Side-chain replacements in a minibinder against a glutaredoxin domain-containing protein

The target is a glutaredoxin domain-containing protein from the 50 kb inversion clade.

Target sequence: MEVLARLIAENPVVIFSKSTCCMSHTVKALIFSFGANPAVIEIDKMPNGHQIERALIQLGCHPSVPAVFIGQQFIGGADKVIGLNIQNKLAQLLLNAKAIFIWGK

Starting binder sequence: SNPSEKEFKKEALKKIKYFEKEVEKLKGKIPKKIEERMKEILEDIKMQLKAGMDQGQIRFMLILFERMLKKIKKRLN

The predicted pose of the binder on its target:
Amino acid sequence: MEVLARLIAENPVVIFSKSTCCMSHTVKALIFSFGANPAVIEIDKMPNGHQIERALIQLGCHPSVPAVFIGQQFIGGADKVIGLNIQNKLAQLLLNAKAIFIWGK
Amino acid sequence: SNPSEKEFKKEALKKIKYFEKEVEKLKGKIPKKIEERMKEILEDIKMQLKAGMDQGQIRFMLILFERMLKKIKKRLN
Repeated sequence: MEVLARLIAENPVVIFSKSTCCMSHTVKALIFSFGANPAVIEIDKMPNGHQIERALIQLGCHPSVPAVFIGQQFIGGADKVIGLNIQNKLAQLLLNAKAIFIWGK
Repeated sequence: SNPSEKEFKKEALKKIKYFEKEVEKLKGKIPKKIEERMKEILEDIKMQLKAGMDQGQIRFMLILFERMLKKIKKRLN
């Protein structure tokens, strides 16, 4: 829990992933297309990845990855993020979190 | 594989190769970690294409990459 809390506090956008998760790649590319550079954490490559995965499941992540946090808020998995994009709500979430690094106009 | 699938894969790889060249032209002009993320995304698309990911998904990712590339180029001018 402490490692998870630190990662989401330090980064405006965090994507918890596994290296084999196809939908994590899609979410990463989508967020990047708005000019945000997410922190992508591949839990299958971490010594404490099992602890992080259990914490994500306890937060309600089913499946456990991808799990997306924007502005320290749990947003959800791939379906939720793609849904927010379709609703034109994703850009504002990223702006509110001060996650956009690519220069504005 | 069927001819439509083979043709799609060929065209997608061609577009990825074009994007790789465009990223290389940006070397030194954009932050290093943005350059690295762009290269990573292109490798992700290439791997998923070879693994047989849905064509609509591949098209979506290529469209997203193109939009980002255009934004970066516009910002540098």

Every structure and binding outcome described here comes from prediction, and none has been measured.

Design 1 makes the replacements P31N and M61Q in the starting binder, its parent, and is computed to bind more weakly. In the parent, loop residue P31 has no stable target contact, while M61 on helix 3 rests against target H25 and T26. The variant cannot be placed reliably on the target, so the loss cannot be traced to either replacement, and neither is kept.

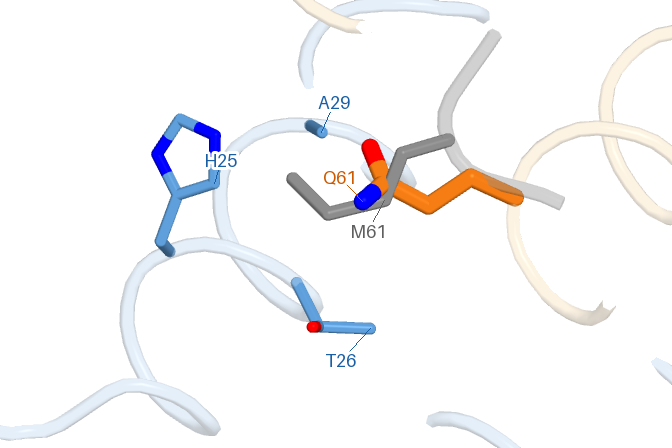
M61Q beside target H25, T26 and A29, with the old side chain in gray, the new one in orange and target residues in blue. Throughout, dashed lines are the polar contacts of just the one model drawn; the text goes by what most predictions agree on, which may be fewer bonds.

Design 2 combines R37N and F60Q, which the modeling suggests loosen binding. Binder R37 on helix 2 lies against target K28 and F32 and hydrogen-bonds to target N37 and the backbone of target P38, while binder F60 covers target T26. No dependable complex emerges. Asparagine may be too short to do the arginine's work, and glutamine offers less nonpolar surface than phenylalanine. The parent stays.

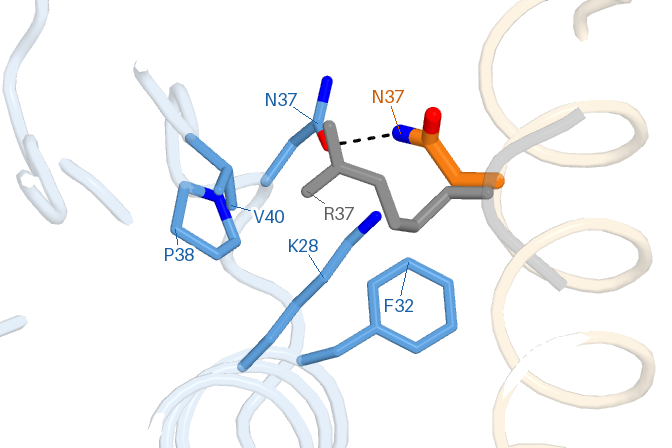
Binder replacement R37N with target K28, F32, N37, P38 and V40.

With E40W and L64T in design 3, predicted binding goes down. Binder E40 forms a salt bridge with target K28 in the parent, and binder L64 sits among target A29, L30 and S33. The new binding mode is uncertain, but tryptophan cannot supply the charge, and small, polar threonine probably fills the leucine's site poorly. Both are discarded.

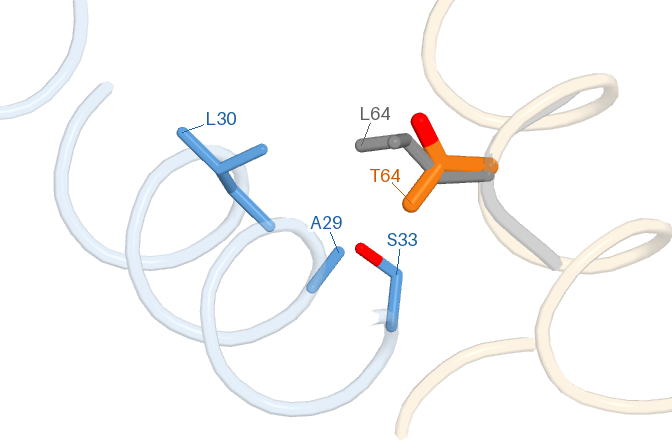
L64T laid onto the parent's pose, with target A29, L30 and S33.

With F60Q and R75T in place, design 4 is predicted to underperform the parent. It gives up the aromatic ring against target T26 and the arginine near the end of helix 3, which touches target W103 and hydrogen-bonds to the backbone of target G104. The variant finds no reliable placement, leaving its contacts unknown, and is not kept.

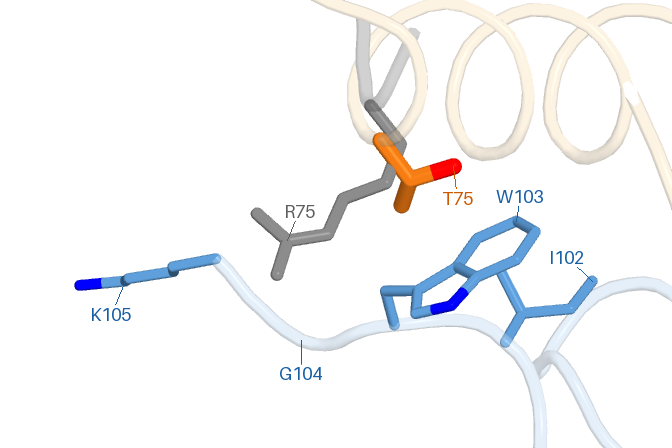
R75T superimposed on the parent's pose, near target I102, W103, G104 and K105.

When F60Q and R75I are applied in design 5, binding is expected to weaken. The same contacts with target T26, W103 and G104 are at stake, and the complex is again uncertain. F60Q is shared by designs 2, 4 and 5, which casts suspicion on it, although it is never tested alone. The parent is unchanged.

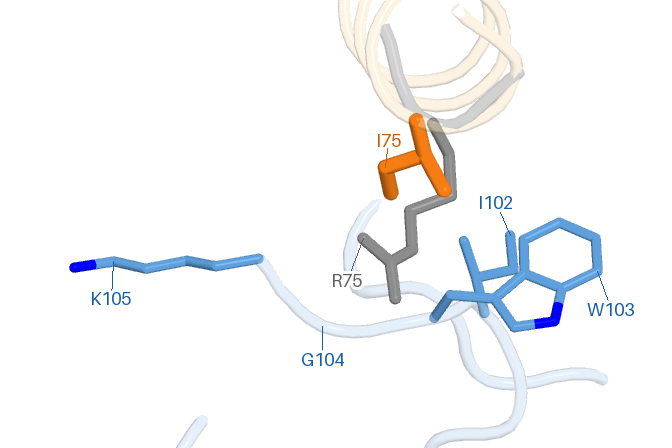
R75I laid onto the parent's pose, with target I102, W103, G104 and K105.

For design 6, carrying D44L and M61L, the computed result is weaker binding. Binder D44 hydrogen-bonds to target H25 and forms a salt bridge with target K28, neither of which leucine can do. At binder position 61, a branched side chain replaces the flexible methionine beside target H25 and T26. Without a trustworthy complex the two effects cannot be separated, and both replacements are dropped.

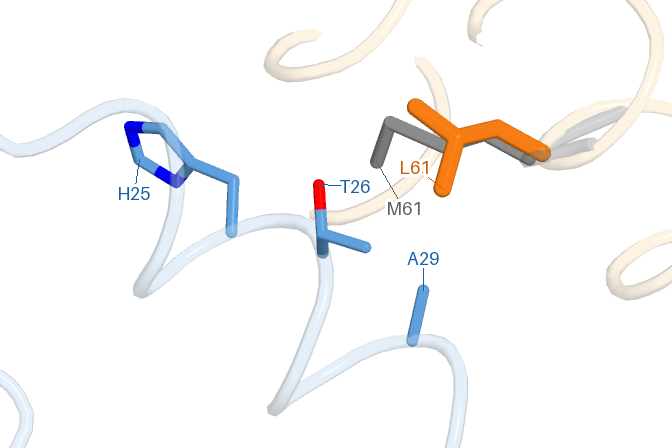
M61L overlaid on the parent's pose, beside target H25, T26 and A29.

Design 7 introduces M61Q and R75A, and the modeled complex suggests that they tighten binding greatly. Binder Q61 keeps the methionine's contacts with target H25 and T26 and adds a hydrogen bond to that threonine. Binder A75 still touches target W103 but loses the hydrogen bond to target G104. Elsewhere, binder M53 and Q57 gain contact with target T20 and C22, respectively, while some packing against target K28 and A29 lapses. Giving target T26 another polar partner plausibly helps, but M61Q also appears in design 1, so the credit belongs to the pair. This design becomes the parent.

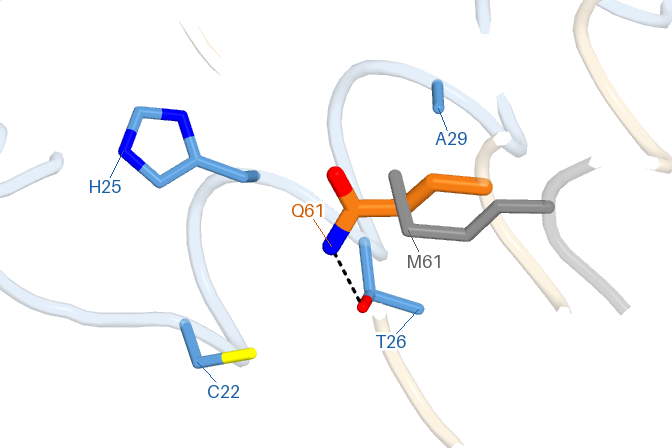
M61Q with target C22, H25, T26 and A29.

With I34T and D54M in design 8, predicted binding falls sharply. Binder I34 nestles among target F32, N37, F101 and W103, whereas binder loop residue D54 only grazes target C22. The variant has no well-defined position on the target. A smaller, polar threonine in that largely aromatic site seems the likelier cause, though D54M may contribute. Neither is carried forward.

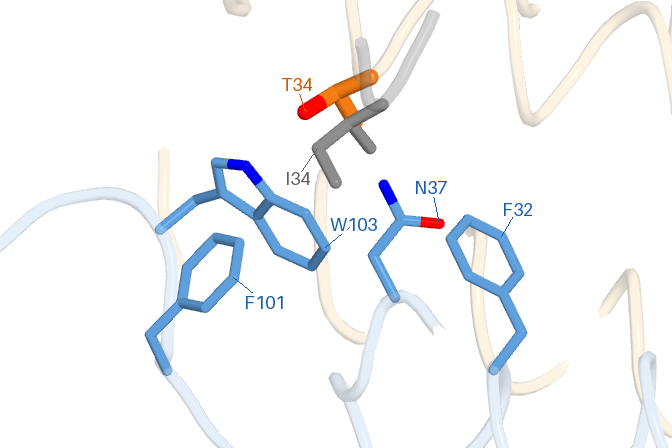
I34T laid onto the parent's pose, among target F32, N37, F101 and W103.

Carrying Q48D and Q57M, design 9 is predicted to outbind the parent. Binder Q48 simply rests against target H25, while D48 also hydrogen-bonds to it and touches target C22. A carboxylate is a good partner for histidine, which may explain the gain. Binder M57 lies against target T26, replacing the glutamine's hydrogen bond with packing. Binder D44 loses its own hydrogen bond to target H25, but binder E40, I41 and M47 gain packing against target K28, A29 and T20, respectively. Both replacements pass into the new parent.

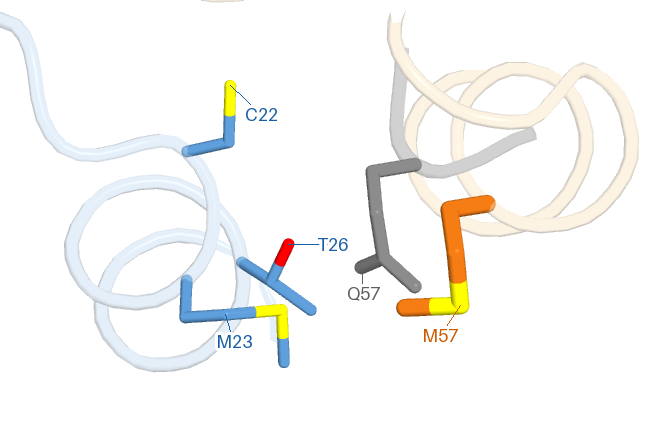
Q57M beside target C22, M23 and T26.

When design 10 applies E40N and D48S, binding is expected to weaken greatly. The parent's carboxylates at these positions provide a salt bridge to target K28 and a hydrogen bond to target H25. Neutral asparagine cannot form the first, and serine may be too short for the second, although no reliable complex is available to confirm this. The parent is retained.

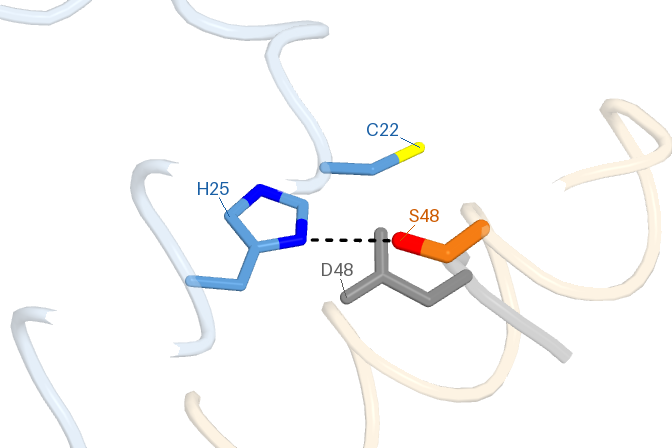
D48S with target C22 and H25.

Design 11, with M57S and A75W, has essentially unaltered computed binding. Binder S57 loses the methionine's contact with target T26. Binder W75 keeps the contact with target W103, and both touches target I102 and hydrogen-bonds to its backbone. A loss at one end of helix 3 may offset a gain at the other, or neither may matter much. The pair is not adopted.

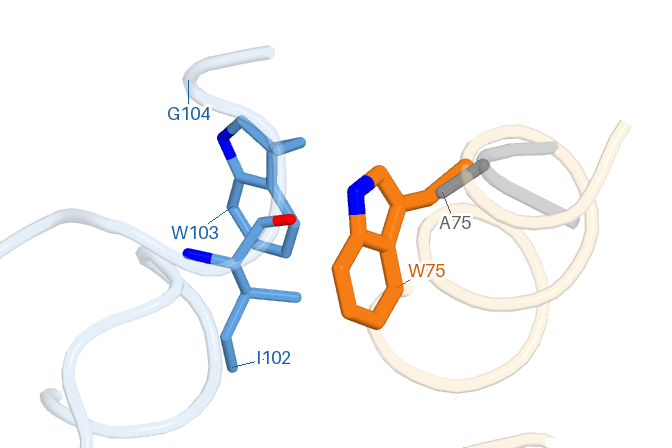
A75W near target I102, W103 and G104.

Design 12 pairs K33R with M38I, and the modeled complex suggests looser binding. Binder residue 33 only brushes target N37 in either form, and binder I38 meets target F32 as the methionine does. Binder K71 gains contact with target W103, while binder M68 loses contact with target S33. These small shifts do not clearly explain the result, and the parent stands.

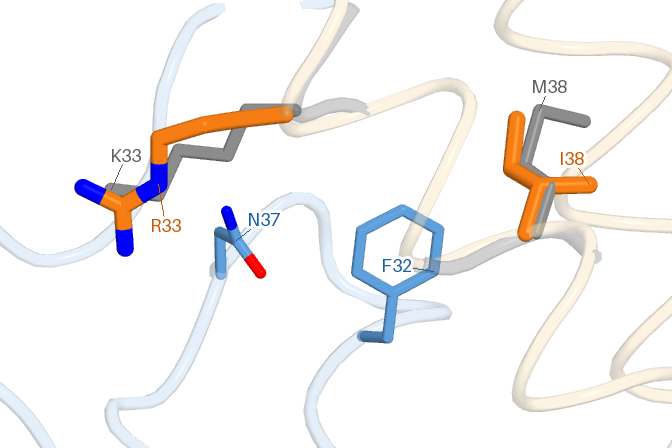
M38I and K33R with target F32 and N37.

With M68A and K71R in design 13, predicted binding goes up. Binder A68 stays against target F32 but no longer reaches target S33. Binder R71 preserves the lysine's hydrogen bond to the backbone of target S33 and adds contact with target F34, and binder I72 now meets target F32. The smaller alanine may let helix 3 settle around that ring while arginine supplies a broader surface, but neither effect is isolated. This design becomes the parent.

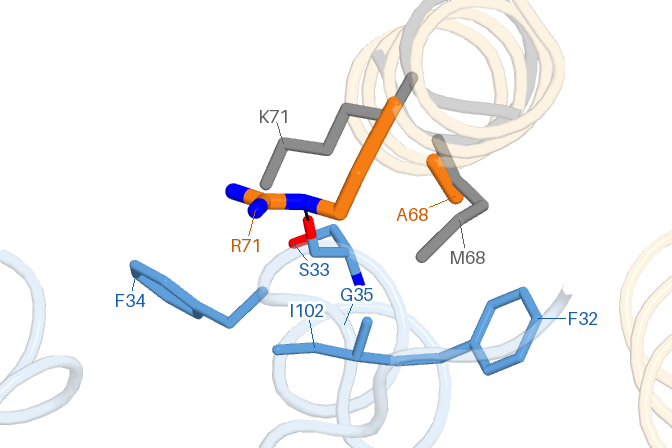
M68A and K71R with target F32, S33, F34, G35 and I102.

With K17R and L64I in place, design 14 is predicted to match the parent. Binder position 17, on helix 1, makes no lasting target contact with either side chain. Binder I64 keeps target A29 and L30 but loses target S33, and binder P31 and R71 lose contact with target W103 and F34, respectively. A nonpolar residue of leucine's size thus seems tolerated at position 64. The parent is kept.

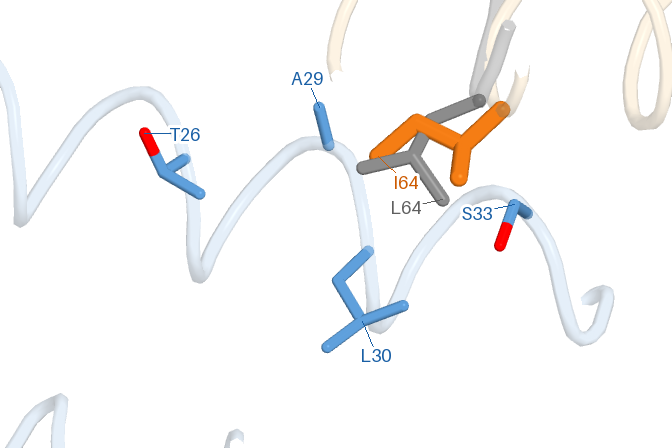
L64I beside target T26, A29, L30 and S33.

When D44E and D48W are applied in design 15, binding is expected to weaken markedly. Binder E44 retains the salt bridge to target K28 and gains a hydrogen bond to target H25. Binder W48 still touches target C22 and H25 but lacks the aspartate's hydrogen bond. Binder R37, I41 and M47 lose contact with target V40, A29 and T20, respectively, suggesting that the larger side chains disturb the seating of helix 2. Both are discarded.

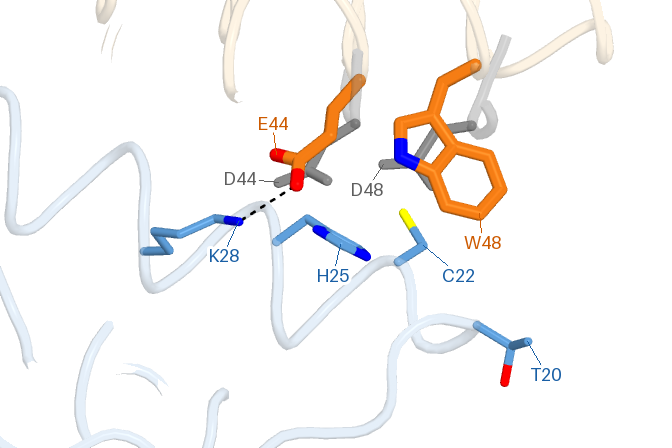
D48W and D44E with target T20, C22, H25 and K28.

For design 16, with R67K and A75R, computed binding is about the same. Binder K67 reaches target S33, where the arginine has no persistent contact, and binder R75 touches target I102 as well as W103. The added contacts bring no evident gain, and the parent stays. That arginine can return to position 75 hints that its removal is not the main source of the improvement in design 7.

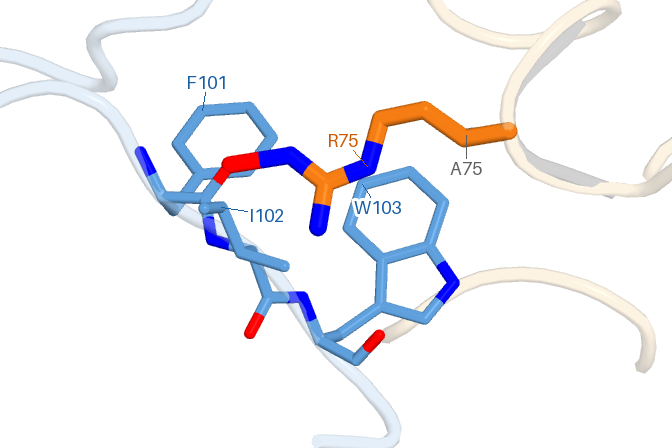
A75R near target F101, I102 and W103.

Design 17 carries I30F and I41S, which the modeled complex suggests loosen binding considerably. Binder loop residue I30 touches target W103, a contact that F30 fails to maintain. Binder I41 lies across target A29 and F32, whereas S41 only skims the phenylalanine. Both replacements remove nonpolar contact, so either could account for the loss, and neither is kept.

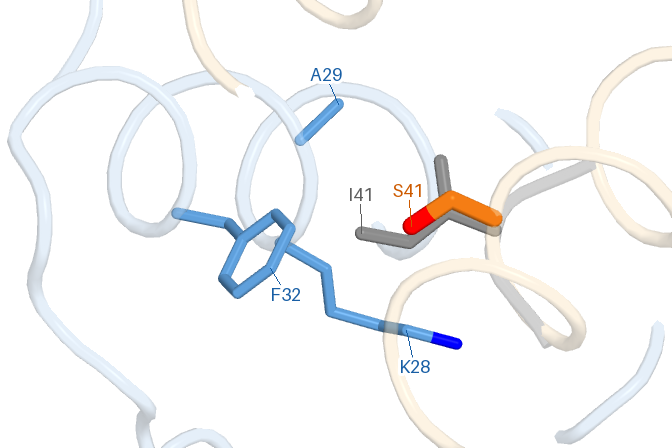
I41S with target K28, A29 and F32.

With E40D and L76D in design 18, predicted binding stays about level. Binder D40 keeps the salt bridge to target K28 without the glutamate's packing, suggesting that charge matters more than length here. Binder D76 gives up only the leucine's marginal contact with target W103. The parent is unchanged.

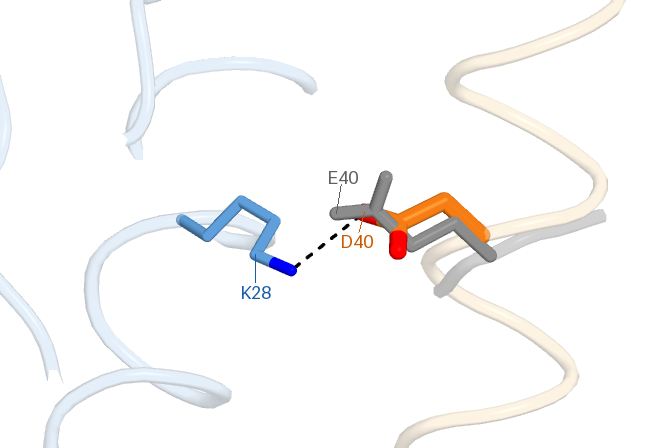
E40D opposite target K28.

With D48L and L64F in place, design 19 is predicted to fall far short of the parent. Leucine cannot reproduce the hydrogen bond from binder D48 to target H25, and phenylalanine may be too bulky for the site of binder L64 among target A29, L30 and S33. The variant's placement is too uncertain to distinguish these explanations, and both replacements are dropped.

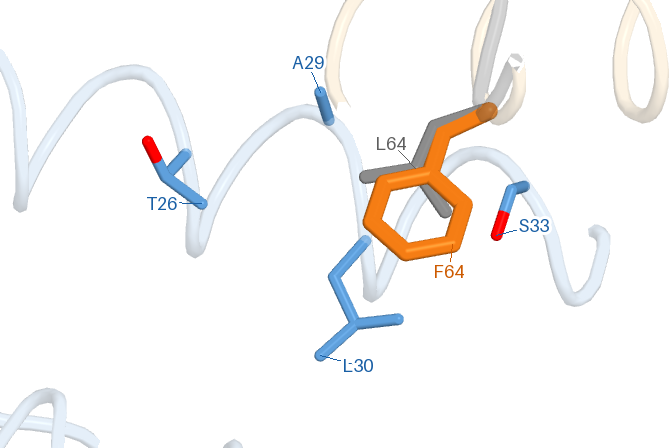
L64F laid onto the parent's pose, with target T26, A29, L30 and S33.

The best binder overall is design 13, which carries Q48D, Q57M, M61Q, M68A, K71R and R75A. Its interface is modeled with confidence, and its predicted binding is far better than that of the starting binder.

Final binder sequence: SNPSEKEFKKEALKKIKYFEKEVEKLKGKIPKKIEERMKEILEDIKMDLKAGMDQGMIRFQLILFERALKRIKKALN

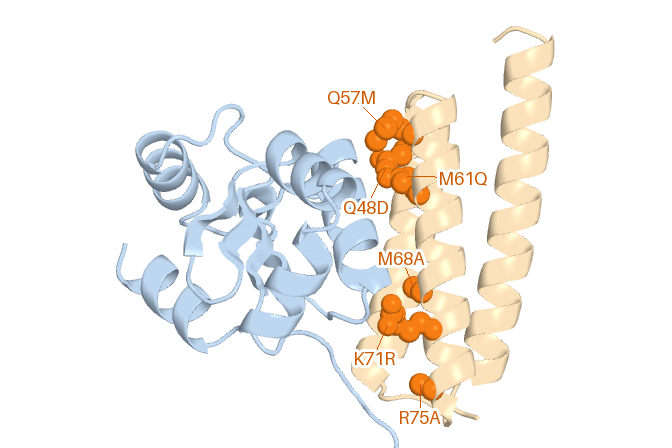
The final complex, with the target in pale blue, the binder in pale orange and side chains that differ from the start as orange spheres.

The predictions favor a binder whose helices 2 and 3 surround target F32 and its neighbors with well-fitted nonpolar side chains. Binder I34, M38, I41, A68 and I72 meet that ring, while leucine or isoleucine at binder position 64 covers target A29 and L30. The favored polar partners are acidic residues at binder positions 40 and 44 for target K28, aspartate at 48 for target H25, and glutamine at 61 for target T26, with binder F60 alongside. Long side chains that donate hydrogen bonds, binder R37 and R71, reach the target backbone at P38 and S33. Binder positions 57 and 75 appear more permissive.

The predictions disfavor designs that put small polar residues at binder positions 34, 41 or 64, replace F60 with glutamine, shorten R37, remove the charge at 40, 44 or 48, or place large aromatic rings at 48 or 64. Because every design changes two residues together, each of these positional preferences remains an inference.